Interviewer: How does a binder grip a sheet where greasy side chains lie among charged and polar ones? That is the problem posed by this DUF2442 domain-containing protein from Bacteroidota.

The target sequence: MKFTETILDDEVKPVKVVKAELLSDFKIFLIFDDSHQQIVDFYDFLRFSKHESTRKFLNPALFQNFSIVNGNLNWNDYEMCFPIWDLYIGNIVK

The starting nanobody, numbered sequentially rather than by an antibody scheme: DVQLVESGGGLVQPGGSLRLSCAASESIAGINILAWYRQGPGEQRELVAVINSKGDTAYADSVKGRFTISRDNAKNMVYLLMSNLRPEDTAVYYCNRNDEEPWGQGTQVTVSS

A model of the two together, with the target as the first chain:
Amino acid sequence: MKFTETILDDEVKPVKVVKAELLSDFKIFLIFDDSHQQIVDFYDFLRFSKHESTRKFLNPALFQNFSIVNGNLNWNDYEMCFPIWDLYIGNIVK
Amino acid sequence: DVQLVESGGGLVQPGGSLRLSCAASESIAGINILAWYRQGPGEQRELVAVINSKGDTAYADSVKGRFTISRDNAKNMVYLLMSNLRPEDTAVYYCNRNDEEPWGQGTQVTVSS
């Protein structure tokens, strides 16, 4: 059995968040390392979650305490984080 | 290279309103994110409002409910309508696309108590 390799060599890199600015109403403005920019709205995700460990971030004091870790948003030691491409396209609602 | 020029600042009393304008030298239709920043005396520049090409907006907590960002792609303009102004809104206001150099001259807003 022979396999023909047809994979094109393109440079698919994971994008990284380089700047995150907290805004009102559970929105965060993001800048990625490819200069892509996005406004992400977390409110509907938070309020419709069935998990208390997620809904607790409707408390603004908890929501504001995010950081950029390994090029992605991180809350409370990975208690809440998101796939980077969901942040990139601004679609985090399930 | 697009140039962004701020105008519309001035002296206003507390509770007053102003509309800031940002005129672009080229089409803004292809620019996804446009934003207003401000820098008060002795302070770091801060993001005030942001708007994307779909018209989605976001605001700093300090201005939410009082400021409105808008864009007019046909006129190559970005606006910041400021209402119910407070002394702490006193700053130089800047329009920018990327939080990157170069910054324009800005437009001074002064709210006297």
């Amino acid at each position: 059995m022979k396999f023909t390799e047809t994979i094109l060599d393109d440079e698919v890199k994971p994008v990284k968040v380089v700047k995150a600015e907290l805004l009102s109403d559970f929105k965060i403005f993001l800048i990625f390392d490819d200069s892509h920019q996005q406004i992400v709205d977390f409110y509907d995700f938070l309020r419709f979650s069935k998990h208390e460990s997620t809904r607790k971030f409707l408390n603004p004091a908890l929501f504001q305490n995010f950081s950029i870790v390994n090029g992605n948003l991180n809350w409370n030691d990975y208690e809440m984080c998101f796939p980077i491409w969901d942040l990139y396209i601004g679609n985090i609602v399930k | 290279d697009v140039q962004l020029v701020e105008s519309g600042g001035g002296l206003v009393q507390p509770g007053g309103s102003l509309r800031l304008s940002c005129a672009a030298s080229e089409s803004i239709a292809g620019i996804n994110i446009l934003a207003w920043y401000r820098q008060g005396p002795g302070e770091q520049r801060e993001l005030v409002a942001v708007i994307n090409s779909k018209g989605d907006t976001a605001y700093a907590d300090s201005v939410k409910g009082r400021f409105t960002i808008s864009r007019d792609n046909a006129k190559n303009m970005v606006y910041l309508l400021m209402s119910n102004l407070r002394p702490e809104d006193t700053a130089v206001y800047y329009c920018n696309r990327n939080d990157e150099e170069p910054w324009g001259q800005g437009t001074q807003v002064t709210v006297s108590s």

Designer: Every structure and outcome here is predicted, not measured. Binder I33, L47, V50 and A58 cover a patch around target L23, F29 and I39. Polar contacts flank it, with CDR3 reaching target K19 and Q37.

Interviewer: Round one makes T57A and Y59D in the binder's CDR2. T57 has a backbone hydrogen bond with target K27, and Y59 pairs backbones with target S24. Is binding enhanced?

Designer: No, predicted binding is diminished. No reliable pose emerges to show why, and the starting design remains the parent.

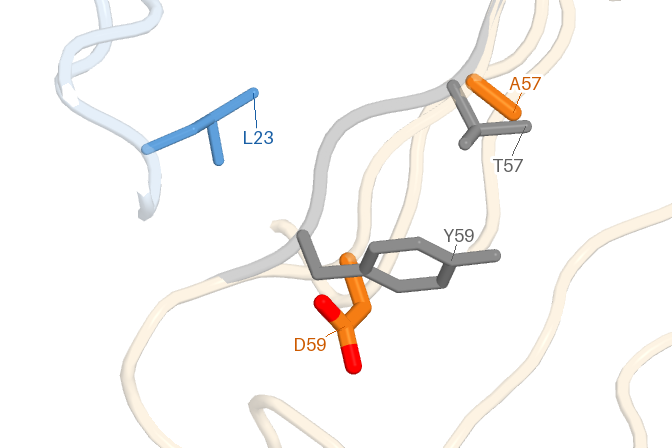
Y59D and T57A overlaid on the parent's pose near target L23, with old side chains gray, new ones orange and target residues blue. Throughout, dashed lines are the polar contacts of just the one model drawn; the description keeps to bonds found in a majority of the models.

Interviewer: D99I and E100G replace a salt bridge partner of target K19 and a residue without steady contact, respectively. How does the variant compare?

Designer: It is predicted to bind far worse, with no dependable pose. Losing negative charge near that lysine may contribute.

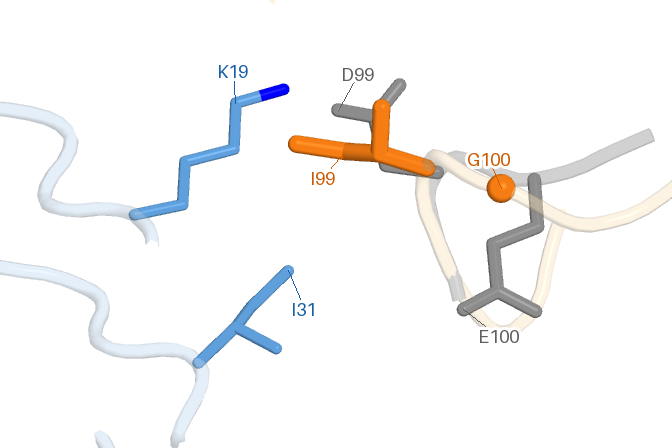
D99I and E100G overlaid on the parent's pose beside target K19 and I31.

Interviewer: Binder N32 grazes target Q37, N98 hydrogen-bonds to it, and D99 pairs with target K19. N32V, N98L and D99N: keep or toss?

Designer: Toss; predicted binding worsens sharply. The placement is uncertain, perhaps because two polar links are disturbed together.

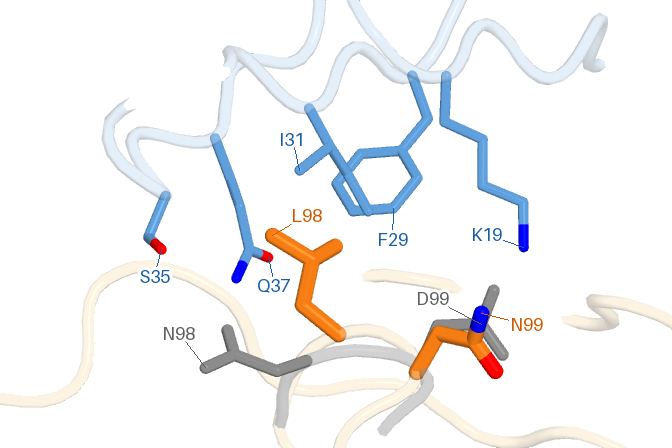
N98L and D99N overlaid on the parent's pose among target K19, F29, I31, S35 and Q37.

Interviewer: Binder A58 rests against target L23 and K27, next to Y59's bond with target S24. Do A58T and Y59S enhance binding?

Designer: No, modelled binding is greatly diminished, without a clear pose. Branched threonine may crowd a spot that suits alanine, though serine could share the blame.

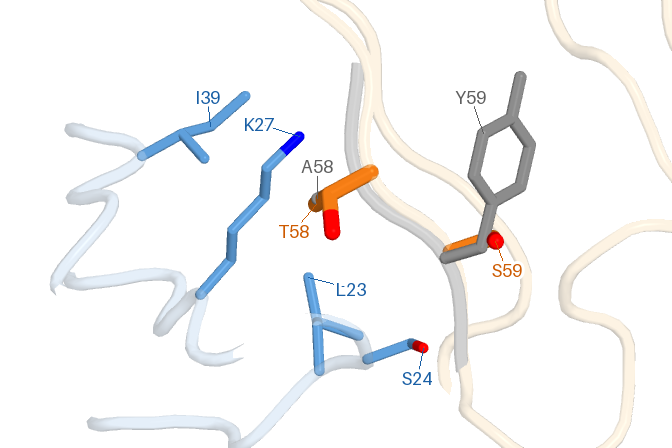
A58T and Y59S overlaid on the parent's pose by target L23, S24, K27 and I39.

Interviewer: Next come N52D, K54G and E100L. N52 brushes target I39, while the others lack steady contacts. How does binding compare?

Designer: It is predicted to be worse than the parent's. With no trustworthy pose, the contacts offer no explanation.

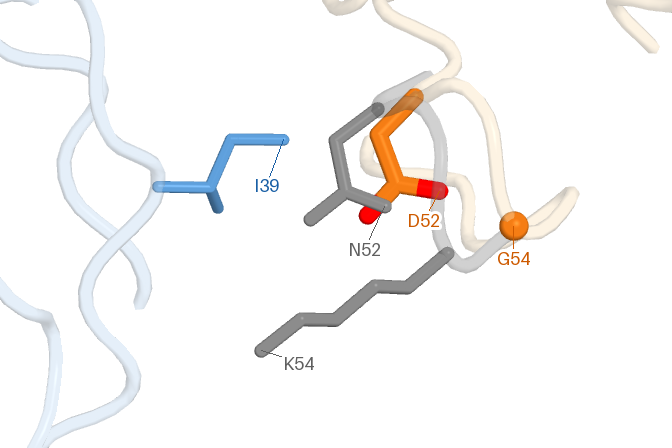
N52D and K54G with target I39.

Interviewer: Binder N52 and D56 both skim target I39, and D99 bridges to target K19. N52D, D56M and D99E: keep or toss?

Designer: Keep; predicted binding improves, making this the parent. D52 and M56 settle against target I39, E99 adds packing to the salt bridge, and binder N98 leans on target Q37. Methionine plausibly suits the nonpolar isoleucine, and glutamate reaches farther, but no substitution earns sole credit.

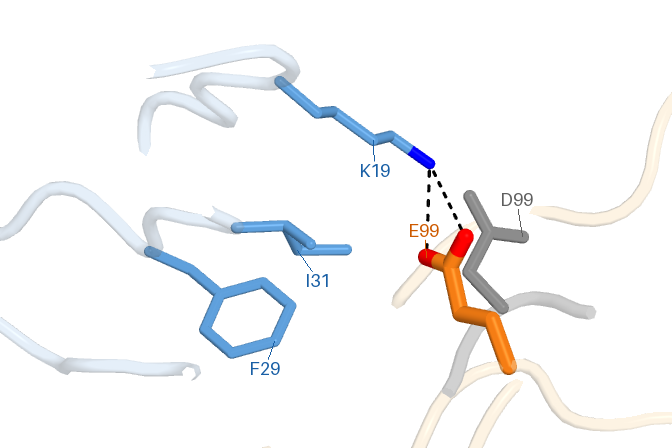
D99E beside target K19, F29 and I31.

Interviewer: V50I and M56R alter two residues lying against target I39, while E99D shortens the partner of target K19. Is binding enhanced?

Designer: No, computed binding drops steeply, and the pose is unresolved. Extra bulk and charge may fit poorly on this greasy patch.

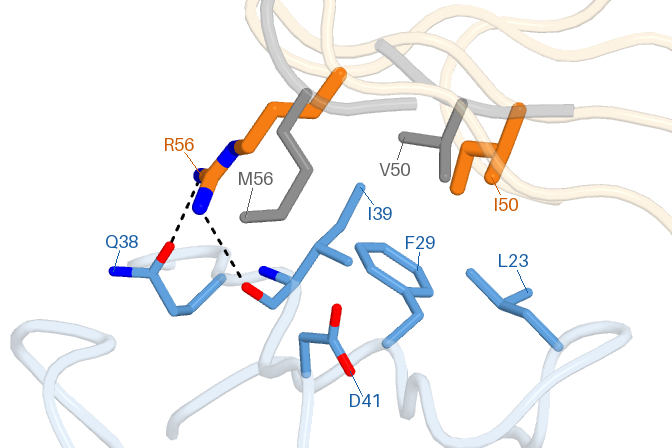
V50I and M56R with target L23, F29, Q38, I39 and D41.

Interviewer: Y59F and E99Q change the residues holding target S24 by its backbone and K19 by its charge. How does the variant compare?

Designer: It is expected to bind worse. F59 retains the backbone pairing and adds another bond to S24. Q99 hydrogen-bonds to target K19 and contacts I31, which may not repay the lost salt bridge.

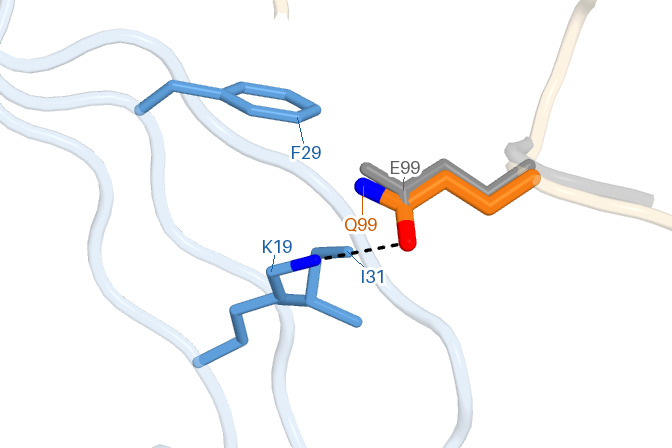
E99Q beside target K19, F29 and I31.

Interviewer: Binder Y59 bonds to target S24, while R97 now hardly reaches target Q37. Y59R and R97Q: keep or toss?

Designer: Either. Predicted binding is about the same, so the parent stays. R59 preserves the backbone pairing, which presumably needs no ring. Q97 gains a backbone hydrogen bond with target Q37, while binder N98 loses its packing there.

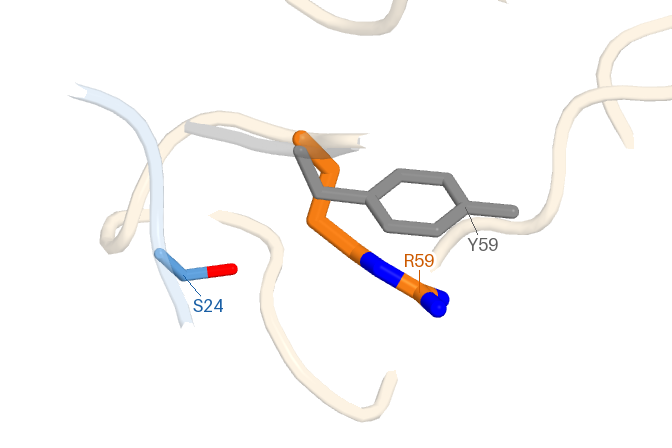
Y59R beside target S24.

Interviewer: Y59W changes that same partner of target S24, and E101G removes a side chain with no steady contact. Is binding enhanced?

Designer: Yes, predicted binding is enhanced, and both carry forward. W59 keeps the backbone bond, and G101 stays off the interface. Binder I33, M56 and E99 gain contacts with target Q38, K27 and I31, respectively, while binder T57 and N98 lose hydrogen bonds and K64 loses some packing. The binder may sit a little differently.

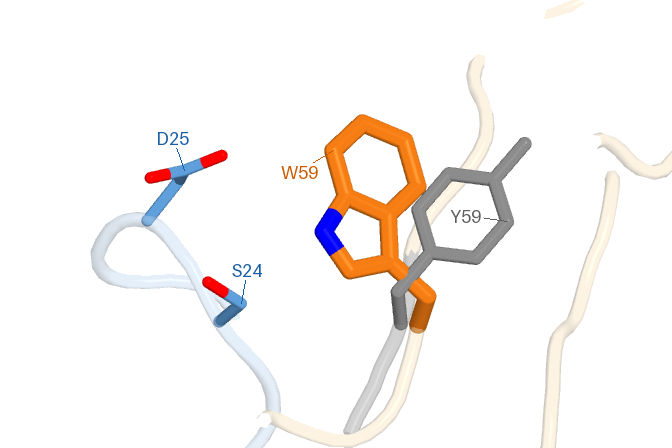
Y59W near target S24 and D25.

Interviewer: Binder N32 skims target Q37 and Q38, A58 meets target L23 and K27, and W59 bonds to target S24. Following N32I, A58V and W59Y, how does binding compare?

Designer: It is modelled as far worse, with no convincing pose. Branching at 58 is again a suspect, though not isolated.

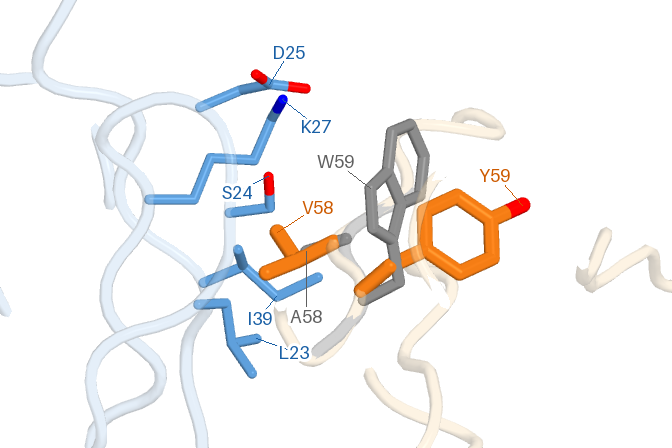
A58V and W59Y overlaid on the parent's pose by target L23, S24, D25, K27 and I39.

Interviewer: Binder R97 and E99 now have backbone hydrogen bonds with target Q37. E99 also lies against target I31 and K19, salt-bridging the latter. R97L and E99Y: keep or toss?

Designer: Keep; computed binding improves, giving a new parent. Both backbone bonds persist, Y99 covers target K19 and I31, and binder N32 gains a hydrogen bond to target Q38. A ring against lysine's hydrocarbon stem and isoleucine may make up for the salt bridge, although L97 could contribute.

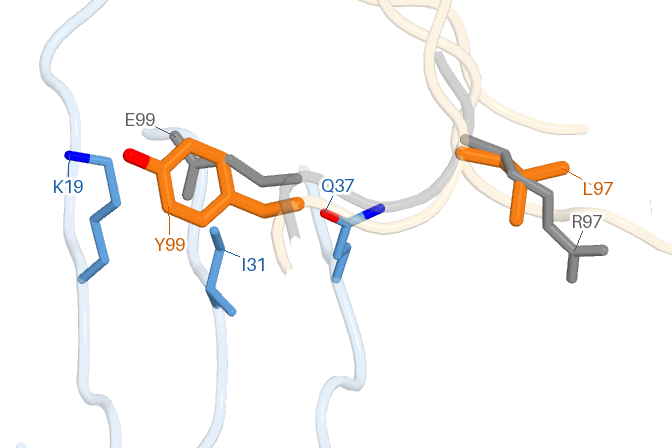
E99Y and R97L with target K19, I31 and Q37.

Interviewer: Binder I33 spans target F29, Q37, Q38 and I39, while M56 touches target K27 and I39. Do I33L and M56Q enhance binding?

Designer: No, predicted binding is greatly diminished. L33 misses target F29, Q56 makes only glancing contacts, and binder L47 leaves target E21, although T57 regains its bond. Poorer coverage of the nonpolar center is the likely cost.

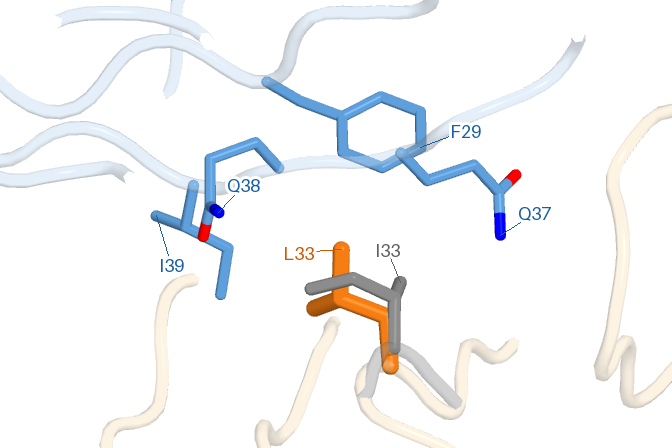
I33L among target F29, Q37, Q38 and I39.

Interviewer: Now take T57I, A58V and N98T. T57 grazes target K27, A58 nestles against target L23 and K27, and N98 brushes target S35 and Q37. How does the variant compare?

Designer: It is predicted to bind far worse and cannot be placed reliably. That fits crowding at 58 without proving it.

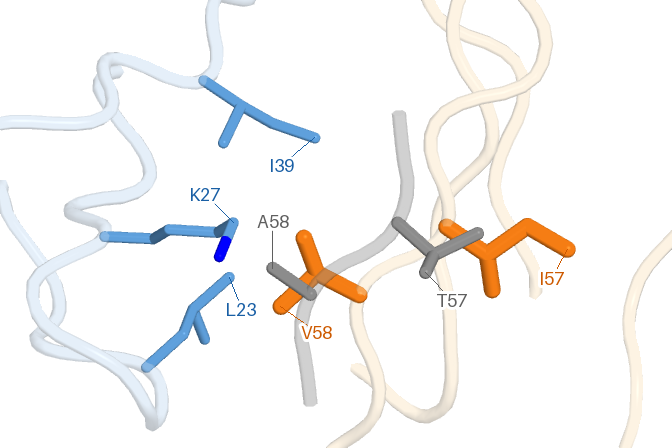
A58V and T57I near target L23, K27 and I39.

Interviewer: From those same contacts at binder A58 and N98, consider A58W and N98Q. Keep or toss?

Designer: Toss; modelled binding worsens greatly. W58 additionally reaches target I39, and Q98 and E100 meet target S35. But binder L47 loses target L23, and M56 loses target K27 and I39, suggesting that tryptophan displaces its neighbors.

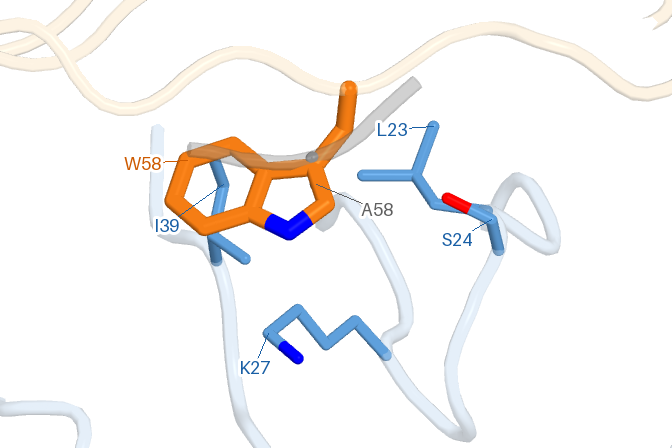
A58W with target L23, S24, K27 and I39.

Interviewer: Binder I51 lightly touches target I39, as N98 does target S35 and Q37. Is binding enhanced by I51L and N98P?

Designer: No, it is predicted to fall sharply. L51 has no steady contact. P98 presses against target Q37, but binder L97 and Y99 lose their backbone bonds there, and N32 loses its bond to target Q38. Proline's rigid backbone may distort CDR3.

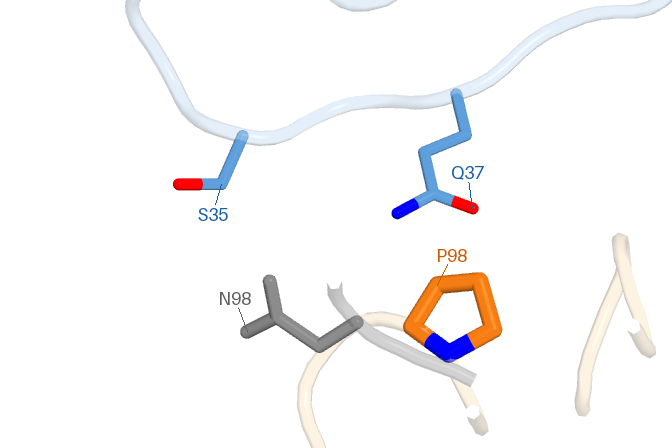
N98P beside target S35 and Q37.

Interviewer: Which design comes out best?

Designer: The one from round twelve, carrying N52D, D56M, Y59W, R97L, D99Y and E101G relative to the start. Its predicted binding is far better, and its interface is confidently modelled.

Its sequence: DVQLVESGGGLVQPGGSLRLSCAASESIAGINILAWYRQGPGEQRELVAVIDSKGMTAWADSVKGRFTISRDNAKNMVYLLMSNLRPEDTAVYYCNLNYEGPWGQGTQVTVSS

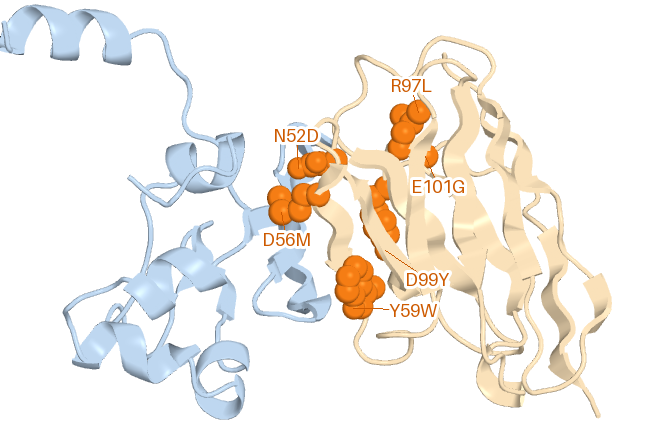
The final complex, with the target pale blue, the binder pale orange and side chains that differ from the start as orange spheres.

Interviewer: What does this target want from a binder?

Designer: The predictions favor a nonpolar center, with binder I33, L47, V50, M56 and a small A58 covering target L23, F29, I39 and neighboring K27. At one edge, binder W59 pairs backbones with target S24, D61 hydrogen-bonds to that serine, and K64 salt-bridges target D25. At the other, they favor tyrosine or glutamate at 99 against target K19 and I31, backbone bonds from 97 and 99 to target Q37, and polar N32 at target Q38.

They disfavor larger residues at 58, leucine at 33, arginine or glutamine at 56, and proline at 98. Each came with other substitutions, so these warnings remain inferences.